# Fitting an antibody Fv to a bacterial gamma-butyrobetaine hydroxylase-like domain

The binder covers a loop bearing glutamate and tryptophan, a neighbouring helix with charged and hydrophobic side chains, and a stretch near the N-terminus. This surface belongs to a bacterial gamma-butyrobetaine hydroxylase-like N-terminal domain-containing protein.

Target sequence: MGLLDKIQPKKPQPKPTALSFDDDGNLLVRWDDGRESKFPPRWLRARCPCAECVEEWSGRRMVDEAQVKVDVKPQGMDEVGRYAMQVRWSDGHDTGIYSWDYLLKIRDEQP

Starting Fv: VH: QITLKESGPTLVKPTQTLTLTCTVSGFSLTSYGVHWIRQPPGKALEWLGVIFRKGELKYNAAFMSRLTITKDNSKNQVVLTMNNMDPVDTATYYCARIIYVHGAFDYWGQGTLVTVSS VL: DIQMTQSPSSLSASVGDRVTITCKASQDISNKLAWYQQKPGKAPKLLIYDASWWYTGVPDRFSGSGYGTDFTFTISSLQPEDIATYFCQQKSDKSLTFGQGTKLEIK

Predicted complex (target, then binder):
Amino acid sequence: MGLLDKIQPKKPQPKPTALSFDDDGNLLVRWDDGRESKFPPRWLRARCPCAECVEEWSGRRMVDEAQVKVDVKPQGMDEVGRYAMQVRWSDGHDTGIYSWDYLLKIRDEQP
Amino acid sequence: QITLKESGPTLVKPTQTLTLTCTVSGFSLTSYGVHWIRQPPGKALEWLGVIFRKGELKYNAAFMSRLTITKDNSKNQVVLTMNNMDPVDTATYYCARIIYVHGAFDYWGQGTLVTVSS
Amino acid sequence: DIQMTQSPSSLSASVGDRVTITCKASQDISNKLAWYQQKPGKAPKLLIYDASWWYTGVPDRFSGSGYGTDFTFTISSLQPEDIATYFCQQKSDKSLTFGQGTKLEIK
């Protein structure tokens, strides 16, 4: 058709097949593309997508990782619908909902 | 579990004031803002404005002289008031919630058609 | 304000066809473009955000691409339930605007 319909077809957007927290509080995600992710708790907390952590109009993060306590830990997780999770953090923060598509997007932001 | 629902009159006469209420469930208005968007029949959607979680406002400049958005956090209600209605303001009015990091609307009310005619 | 010019305004296609719709922004919007599906009498449903990312639960036959000013939305194999109007939306620091839509019909 065109030149490979934009060079290469984009692969399907992977979805989580398993989610858990390890003993150090890292979020472990197995994706249906065979990849695995490990999100450190401080890193994940700094990327909370709620209106307390993200400026409501611009969408820019208002929380730098350095502002999050180094010892922050997840204290629990609840699934929200079939497409997201809410994390309760040791610093009392519990307002963020991490959708599966958001987790996938931030997977690419890891160093 | 997250829902938004618009309610109010479906018929308004020219020069009258429209008042619409958006009732939300599954999230708190102290944690999330609510946007108003309208769609004239057969035409593009038009963003009207937003009330943020702390009560700050932003309006589309084309409408700001006629718009007021208020809320009652305890009642889970956001209210749109639009003065001096004209037949060109006939549209379906939606309230919606945005994904902040993406700037896209993931939850919409069902919408309510408001007809402005004499 | 940033104008979103969408084309075509309407199109007819058969089940199984590949369908392509474009949006052009009057200014560079990076990747900050969303695509919606709207069926008659219903609220819009988010399909694509950030130009190319599926919203959760969206079938993989829908895709998006582009950066800057030129954006493309594709349905790889049209299904009967895809009859709808499709439109794009941008959000910048200054404005939030929508394309005028593409009405898609099945032959």
């Amino acid at each position: 058709m065109g030149l490979l319909d934009k060079i290469q077809p984009k692969k399907p957007q992977p979805k989580p097949t398993a989610l858990s927290f390890d003993d150090d509080g890292n979020l472990l995600v197995r994706w249906d593309d065979g990849r695995e992710s490990k999100f450190p708790p401080r890193w994940l907390r700094a990327r909370c997508p709620c209106a307390e952590c993200v400026e409501e109009w611009s969408g820019r993060r208002m929380v730098d990782e350095a502002q999050v306590k180094v010892d922050v830990k997840p204290q629990g997780m609840d699934e929200v619908g079939r497409y997201a999770m809410q994390v309760r953090w040791s610093d009392g923060h519990d307002t963020g909902i991490y959708s599966w598509d958001y987790l996938l997007k931030i997977r690419d932001e890891q160093p | 579990q997250i829902t938004l629902k618009e309610s109010g009159p479906t018929l308004v006469k020219p020069t009258q004031t429209l008042t619409l209420t958006c009732t939300v469930s599954g999230f708190s208005l102290t944690s999330y803002g609510v946007h108003w968007i309208r769609q004239p029949p057969g035409k593009a959607l038009e963003w009207l404005g937003v009330i943020f979680r702390k009560g700050e406002l932003k309006y589309n400049a084309a409408f700001m002289s006629r718009l007021t958005i208020t809320k009652d956090n305890s009642k889970n209600q956001v209210v749109l008031t639009m003065n001096n209605m004209d037949p060109v303001d006939t549209a379906t009015y939606y309230c919606a919630r945005i994904i902040y990091v993406h700037g896209a609307f993931d939850y919409w009310g069902q919408g309510t058609l408001v007809t402005v005619s004499s | 304000d940033i104008q979103m010019t969408q084309s075509p305004s309407s199109l007819s296609a058969s089940v199984g066809d590949r369908v392509t719709i474009t949006c052009k922004a009057s200014q560079d919007i990076s990747n900050k473009l969303a695509w919606y599906q709207q069926k008659p009498g219903k609220a819009p449903k988010l399909l694509i955000y950030d130009a190319s990312w599926w919203y959760t639960g969206v079938p993989d036959r829908f895709s998006g691409s582009g950066y800057g000013t030129d954006f493309t939305f594709t349905i790889s194999s049209l299904q009967p339930e895809d009859i709808a109007t499709y439109f794009c939306q941008q959000k910048s620091d200054k404005s939030l605007t929508f394309g005028q839509g593409t009405k898609l019909e099945i032959k």

All structures and outcomes here are computed predictions about the interface, not measurements. Numbering runs sequentially along each chain. Binder residues carry VH or VL, and unlabelled residues are the target's. Each candidate is compared with the parent sequence, the best design so far.

## VL: arginine in place of Tyr49, glutamine in place of Trp54, leucine in place of Lys91

Predicted affinity falls. In the parent sequence, framework VL Tyr49 hydrogen-bonds to Asp101, VL Trp54 in CDR-L2 lies against Pro12 and Gln13, and VL Lys91 in CDR-L3 bonds to Trp57's backbone. Leucine cannot make that last bond, but the candidate has no reliable pose to reveal the cause.

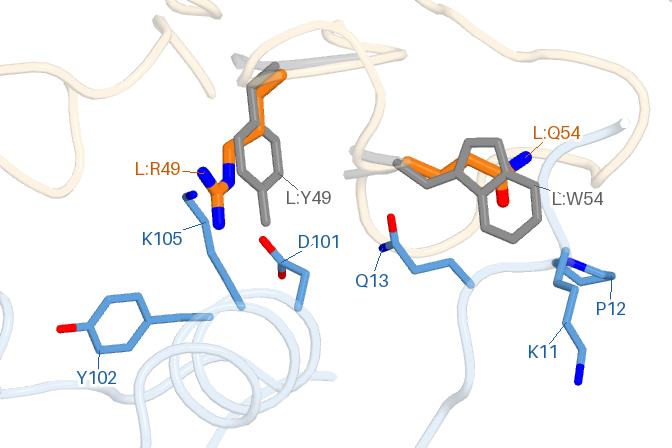
Overlay of VL Arg49 and Gln54 near target Gln13 and Asp101, with old side chains gray, new ones orange and target residues blue. In every panel, a dashed line is a polar contact in that particular model; the discussion ignores those that don't recur across predictions.

## VL: phenylalanine in place of Tyr49, arginine in place of Ser92, tyrosine in place of Leu96

The predicted effect is negative. Phenylalanine lacks the hydroxyl for bonding to Asp101, and both CDR-L3 mutations add bulk where the parent sequence only grazes Trp57. Either could matter, although the candidate's placement is uncertain.

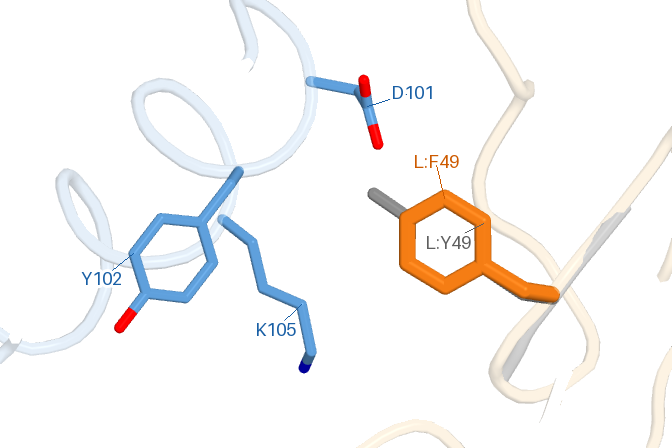
VL Phe49 overlaid near target Asp101, Tyr102 and Lys105.

## VH: glutamate in place of Lys54, isoleucine in place of Lys58; VL: tryptophan in place of Lys91

Predicted affinity is lower. VH Lys58 in CDR-H2 and VL Lys91 both originally touch Trp57, while VH Lys54 skims Glu56. No dependable pose emerges, so crowding and charge repulsion are only possibilities.

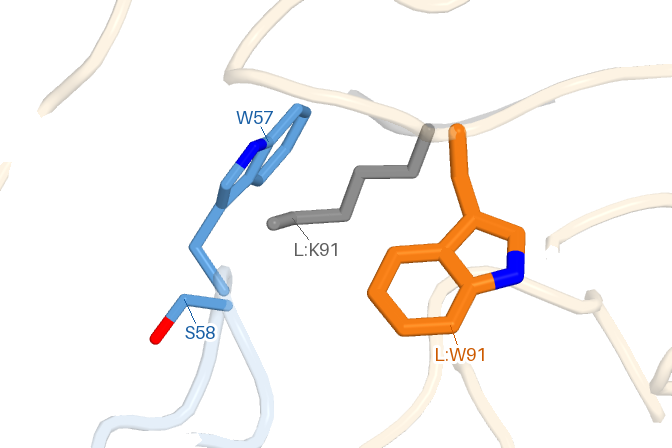
VL Trp91 with target Trp57 and Ser58.

## VH: leucine in place of Phe52; VL: tryptophan in place of Tyr49, tyrosine in place of Trp53

Predicted affinity rises sharply, and this becomes the parent sequence. VL Trp49 keeps the Asp101 hydrogen bond and spreads its larger ring over Tyr102 and Lys105. In CDR-L2, VL Tyr53 gives up Gln13, retains Leu104 and Lys105, and adds a hydrogen bond to Asp108. VH Leu52 in CDR-H2 touches Glu56 and Trp57, as phenylalanine does. Fuller coverage of the helix plausibly explains the gain, though no mutation is isolated.

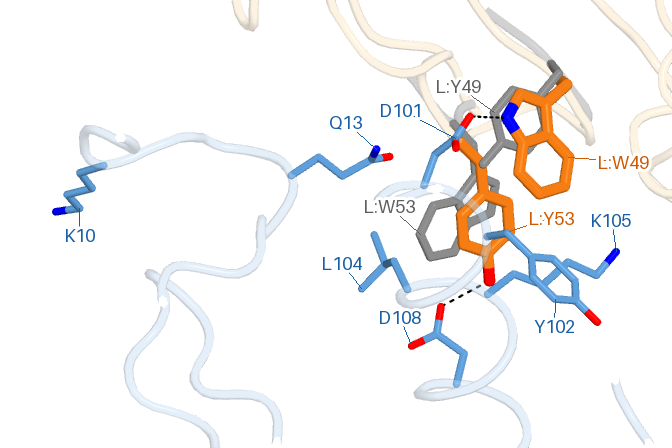
VL Tyr53 and Trp49 with target Asp101, Tyr102, Lys105 and Asp108.

## VL: aspartate in place of Trp49, histidine in place of Thr56, isoleucine in place of Lys91

Predicted affinity decreases greatly. VL Asp49 trades broad helix packing for a salt bridge to Lys105. Framework VL His56 keeps Tyr83 but loses the Asp101 bond, and VL Ile91 releases Trp57. The binder shifts, pulling VH Tyr100 off Cys50, Ala51 and Val54.

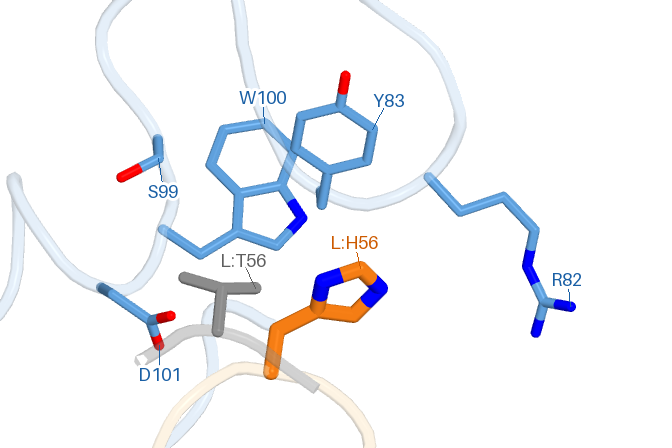
VL His56 with target Tyr83 and Asp101.

## VH: phenylalanine in place of Leu52

Predicted affinity is essentially unchanged, so leucine stays. Both hydrophobic side chains rest against Glu56 and Trp57. This reversion suggests that the earlier gain comes from the two VL mutations.

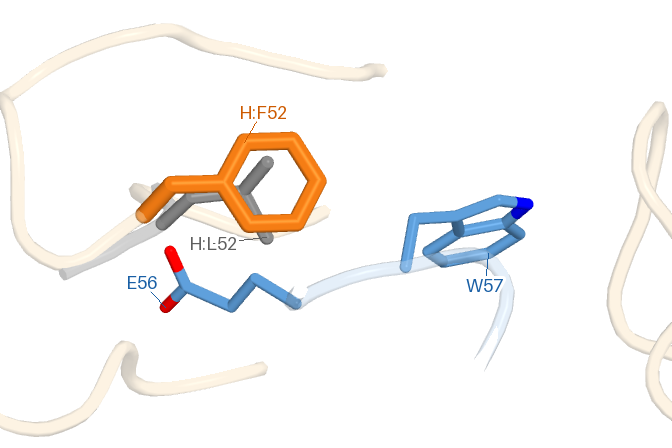
VH Phe52 with target Glu56 and Trp57.

## VH: histidine in place of Leu52

The predicted effect is strongly negative. Histidine keeps both neighbours and even hydrogen-bonds to Glu56, while VL Tyr53 loses its packing against Asp108. These contacts hardly explain the drop; burying a polar ring may be costly.

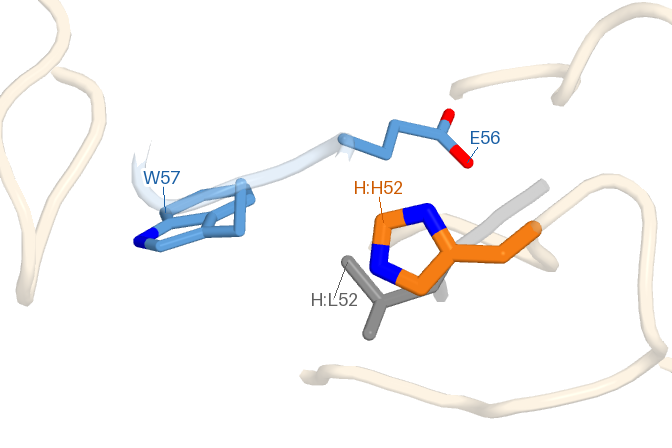
VH His52 with target Glu56 and Trp57.

## VH: lysine in place of Tyr32, histidine in place of Gly33; VL: asparagine in place of Asp93

Predicted affinity falls steeply. The parent sequence uses the backbones of VH Gly33 in CDR-H1 and VL Asp93 in CDR-L3 to bond to Glu56 and Trp57 respectively, while VH Tyr32 makes little contact. Histidine may not fit glycine's space, but no trustworthy pose confirms this.

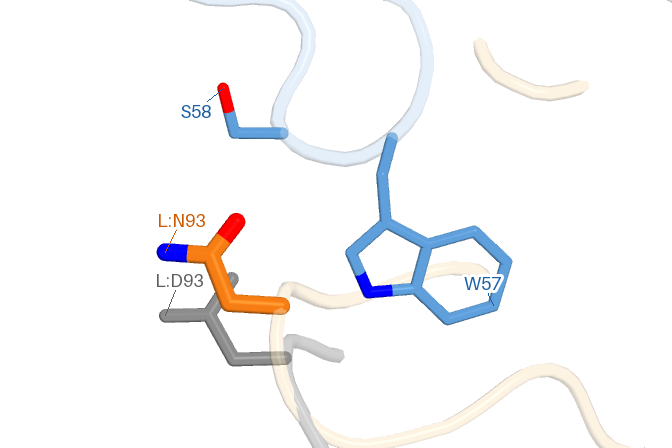
VL Asn93 with target Trp57 and Ser58.

## VH: lysine in place of Leu52, arginine in place of His102; VL: serine in place of Tyr53

Predicted affinity is much lower. The mutations put charge beside Trp57, replace a CDR-H3 partner of Asp101, and remove a ring from the helix. With the pose unresolved, any of them could be responsible.

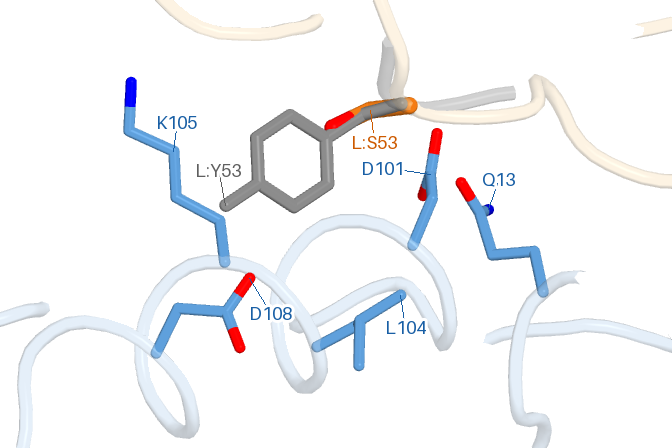
VL Ser53 overlaid near target Leu104, Lys105 and Asp108.

## VL: methionine in place of Tyr53

Predicted affinity decreases. Methionine holds none of tyrosine's contacts with Leu104, Lys105 and Asp108, and the binder moves, costing VH Tyr100 loop contacts. A flexible chain without a hydroxyl seems a poorer anchor here.

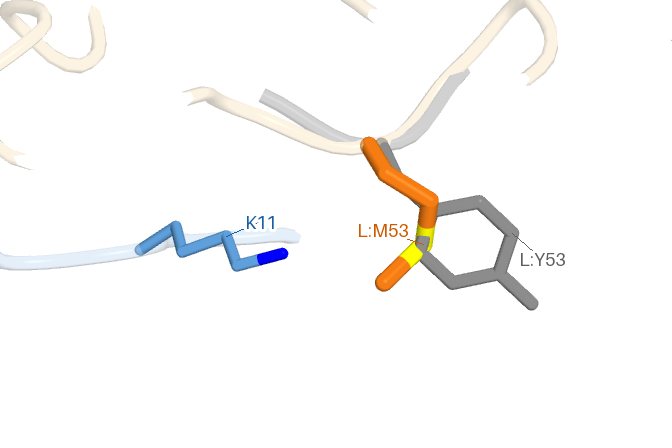
VL Met53 and target Lys11, with the earlier binder overlaid.

## VH: serine in place of Tyr32, arginine in place of Lys58; VL: arginine in place of Lys91

The predicted effect is neutral, and the parent sequence stays. Both arginines preserve packing against Trp57, and VL Arg91 bonds to the backbones of Glu56 and Trp57. Long, positive side chains appear interchangeable here. VH position 32 remains peripheral.

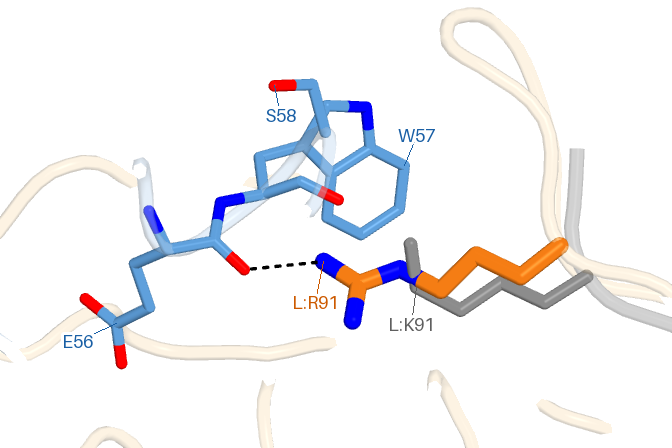
VL Arg91 with target Glu56, Trp57 and Ser58.

## VH: arginine in place of Gly103

Predicted affinity increases, and the mutation is kept. Glycine at this CDR-H3 position has no lasting target contact. Arginine reaches the backbones of Ser58 and Gly59 with hydrogen bonds and lies against Gly59. Its length and donor groups probably suit the loop's carbonyls, outweighing VH Tyr100's lost contact with Cys50.

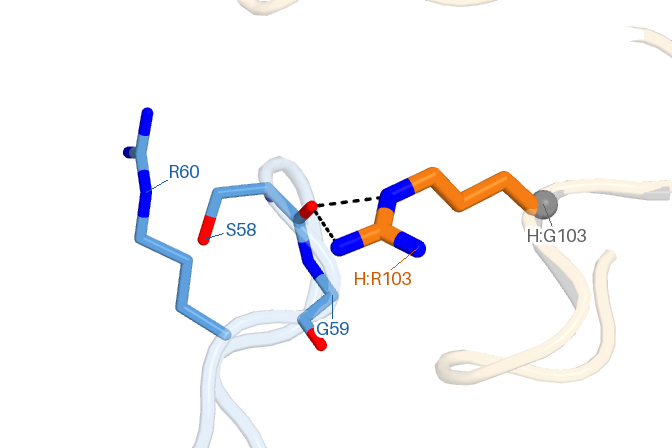
VH Arg103 with target Ser58, Gly59 and Arg60.

## VH: isoleucine in place of His102; VL: aspartate in place of Asn31, glutamine in place of Trp54

Predicted affinity is higher, and all three carry forward. VL Asp31 in CDR-L1 turns a glancing contact with Lys105 into a salt bridge. VL Gln54 keeps the Gln13 packing and backbone bond, while VH Ile102 gives up the Asp101 bond. The new charge pair is a plausible contributor, but it is not tested alone.

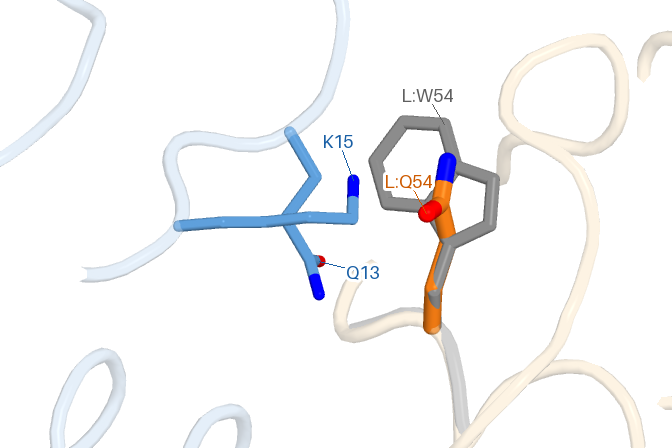
VL Gln54 with target Gln13 and Lys15.

## VL: tryptophan in place of Tyr53, tryptophan in place of Gln54, leucine in place of Lys91

Predicted affinity falls markedly. VL Trp54 covers Lys10 through Gln13, but VL Trp53 loses the Asp108 bond and VL Leu91 loses the bond to Trp57's backbone. The pose changes, separating VH Arg103 from Gly59 and breaking the VL Asp31 salt bridge. Extra packing apparently cannot repay these polar losses.

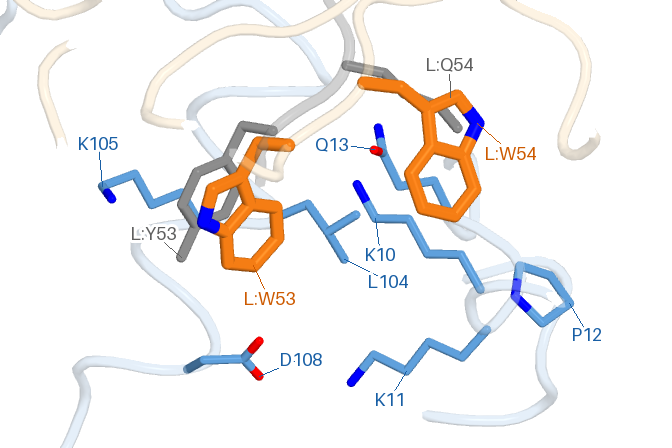
VL Trp53 and Trp54 with target Pro12, Gln13, Lys105 and Asp108.

## VH: tyrosine in place of Arg53; VL: glutamine in place of Tyr53, isoleucine in place of Lys91

The predicted effect is large and negative. In the parent sequence, VH Arg53 in CDR-H2 holds Glu56, VL Tyr53 the helix, and VL Lys91 Trp57. Disturbing all three may be too much, though the candidate cannot be placed reliably.

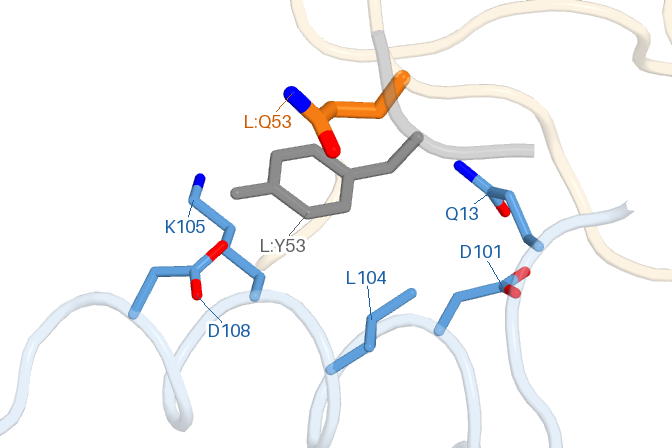
VL Gln53 with target Leu104, Lys105 and Asp108.

## VH: leucine in place of Lys58; VL: glutamate in place of Trp49, leucine in place of Gln54

Predicted affinity is far lower. Glutamate removes a helix-covering ring and could repel Asp101, while the leucines replace partners of Trp57 and Gln13. The pose is too uncertain to separate these effects.

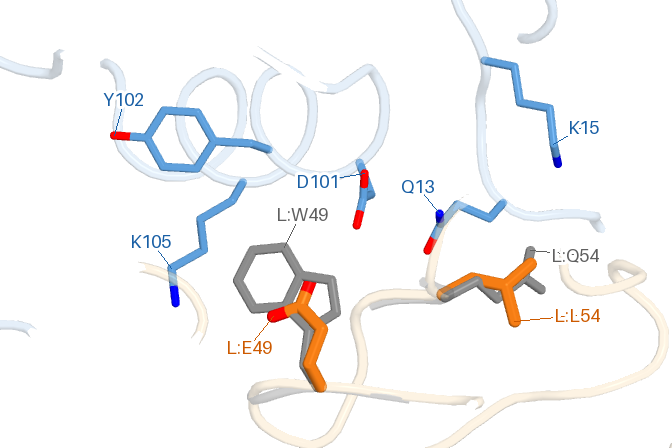
VL Glu49 and Leu54 overlaid near target Gln13, Asp101 and Lys105.

## The resulting design and what the target favors

The best design combines VH Leu52, Ile102 and Arg103 with VL Asp31, Trp49, Tyr53 and Gln54. Its predicted affinity is far higher than the starting Fv's, and its interface is modelled with confidence.

Final Fv: VH: QITLKESGPTLVKPTQTLTLTCTVSGFSLTSYGVHWIRQPPGKALEWLGVILRKGELKYNAAFMSRLTITKDNSKNQVVLTMNNMDPVDTATYYCARIIYVIRAFDYWGQGTLVTVSS VL: DIQMTQSPSSLSASVGDRVTITCKASQDISDKLAWYQQKPGKAPKLLIWDASYQYTGVPDRFSGSGYGTDFTFTISSLQPEDIATYFCQQKSDKSLTFGQGTKLEIK

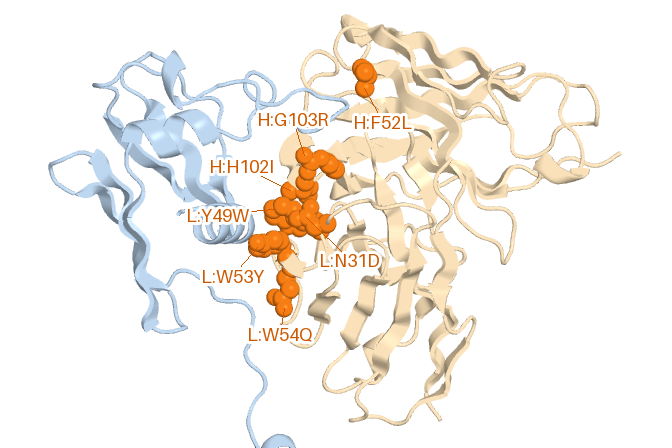
The final complex, with the target pale blue, the binder pale orange and mutated side chains as orange spheres.

On the helix, the predictions favor aromatics that also donate hydrogen bonds: VL Trp49 for Asp101 and VL Tyr53 for Asp108. Acidic VL Asp31 and Asp50 complement the target's Lys105. Around Glu56 and Trp57, the predictions favor leucine or phenylalanine at VH 52, supported by VH Tyr100 and a long basic residue at VH 58. The loop's backbone suits long donors, namely lysine or arginine at VL 91 and arginine at VH 103.

The predictions argue against histidine at VH 52 and methionine at VL 53. Acids at VL 49 and hydrophobic residues at VL 91 also look best avoided, although that evidence comes only from combined mutations.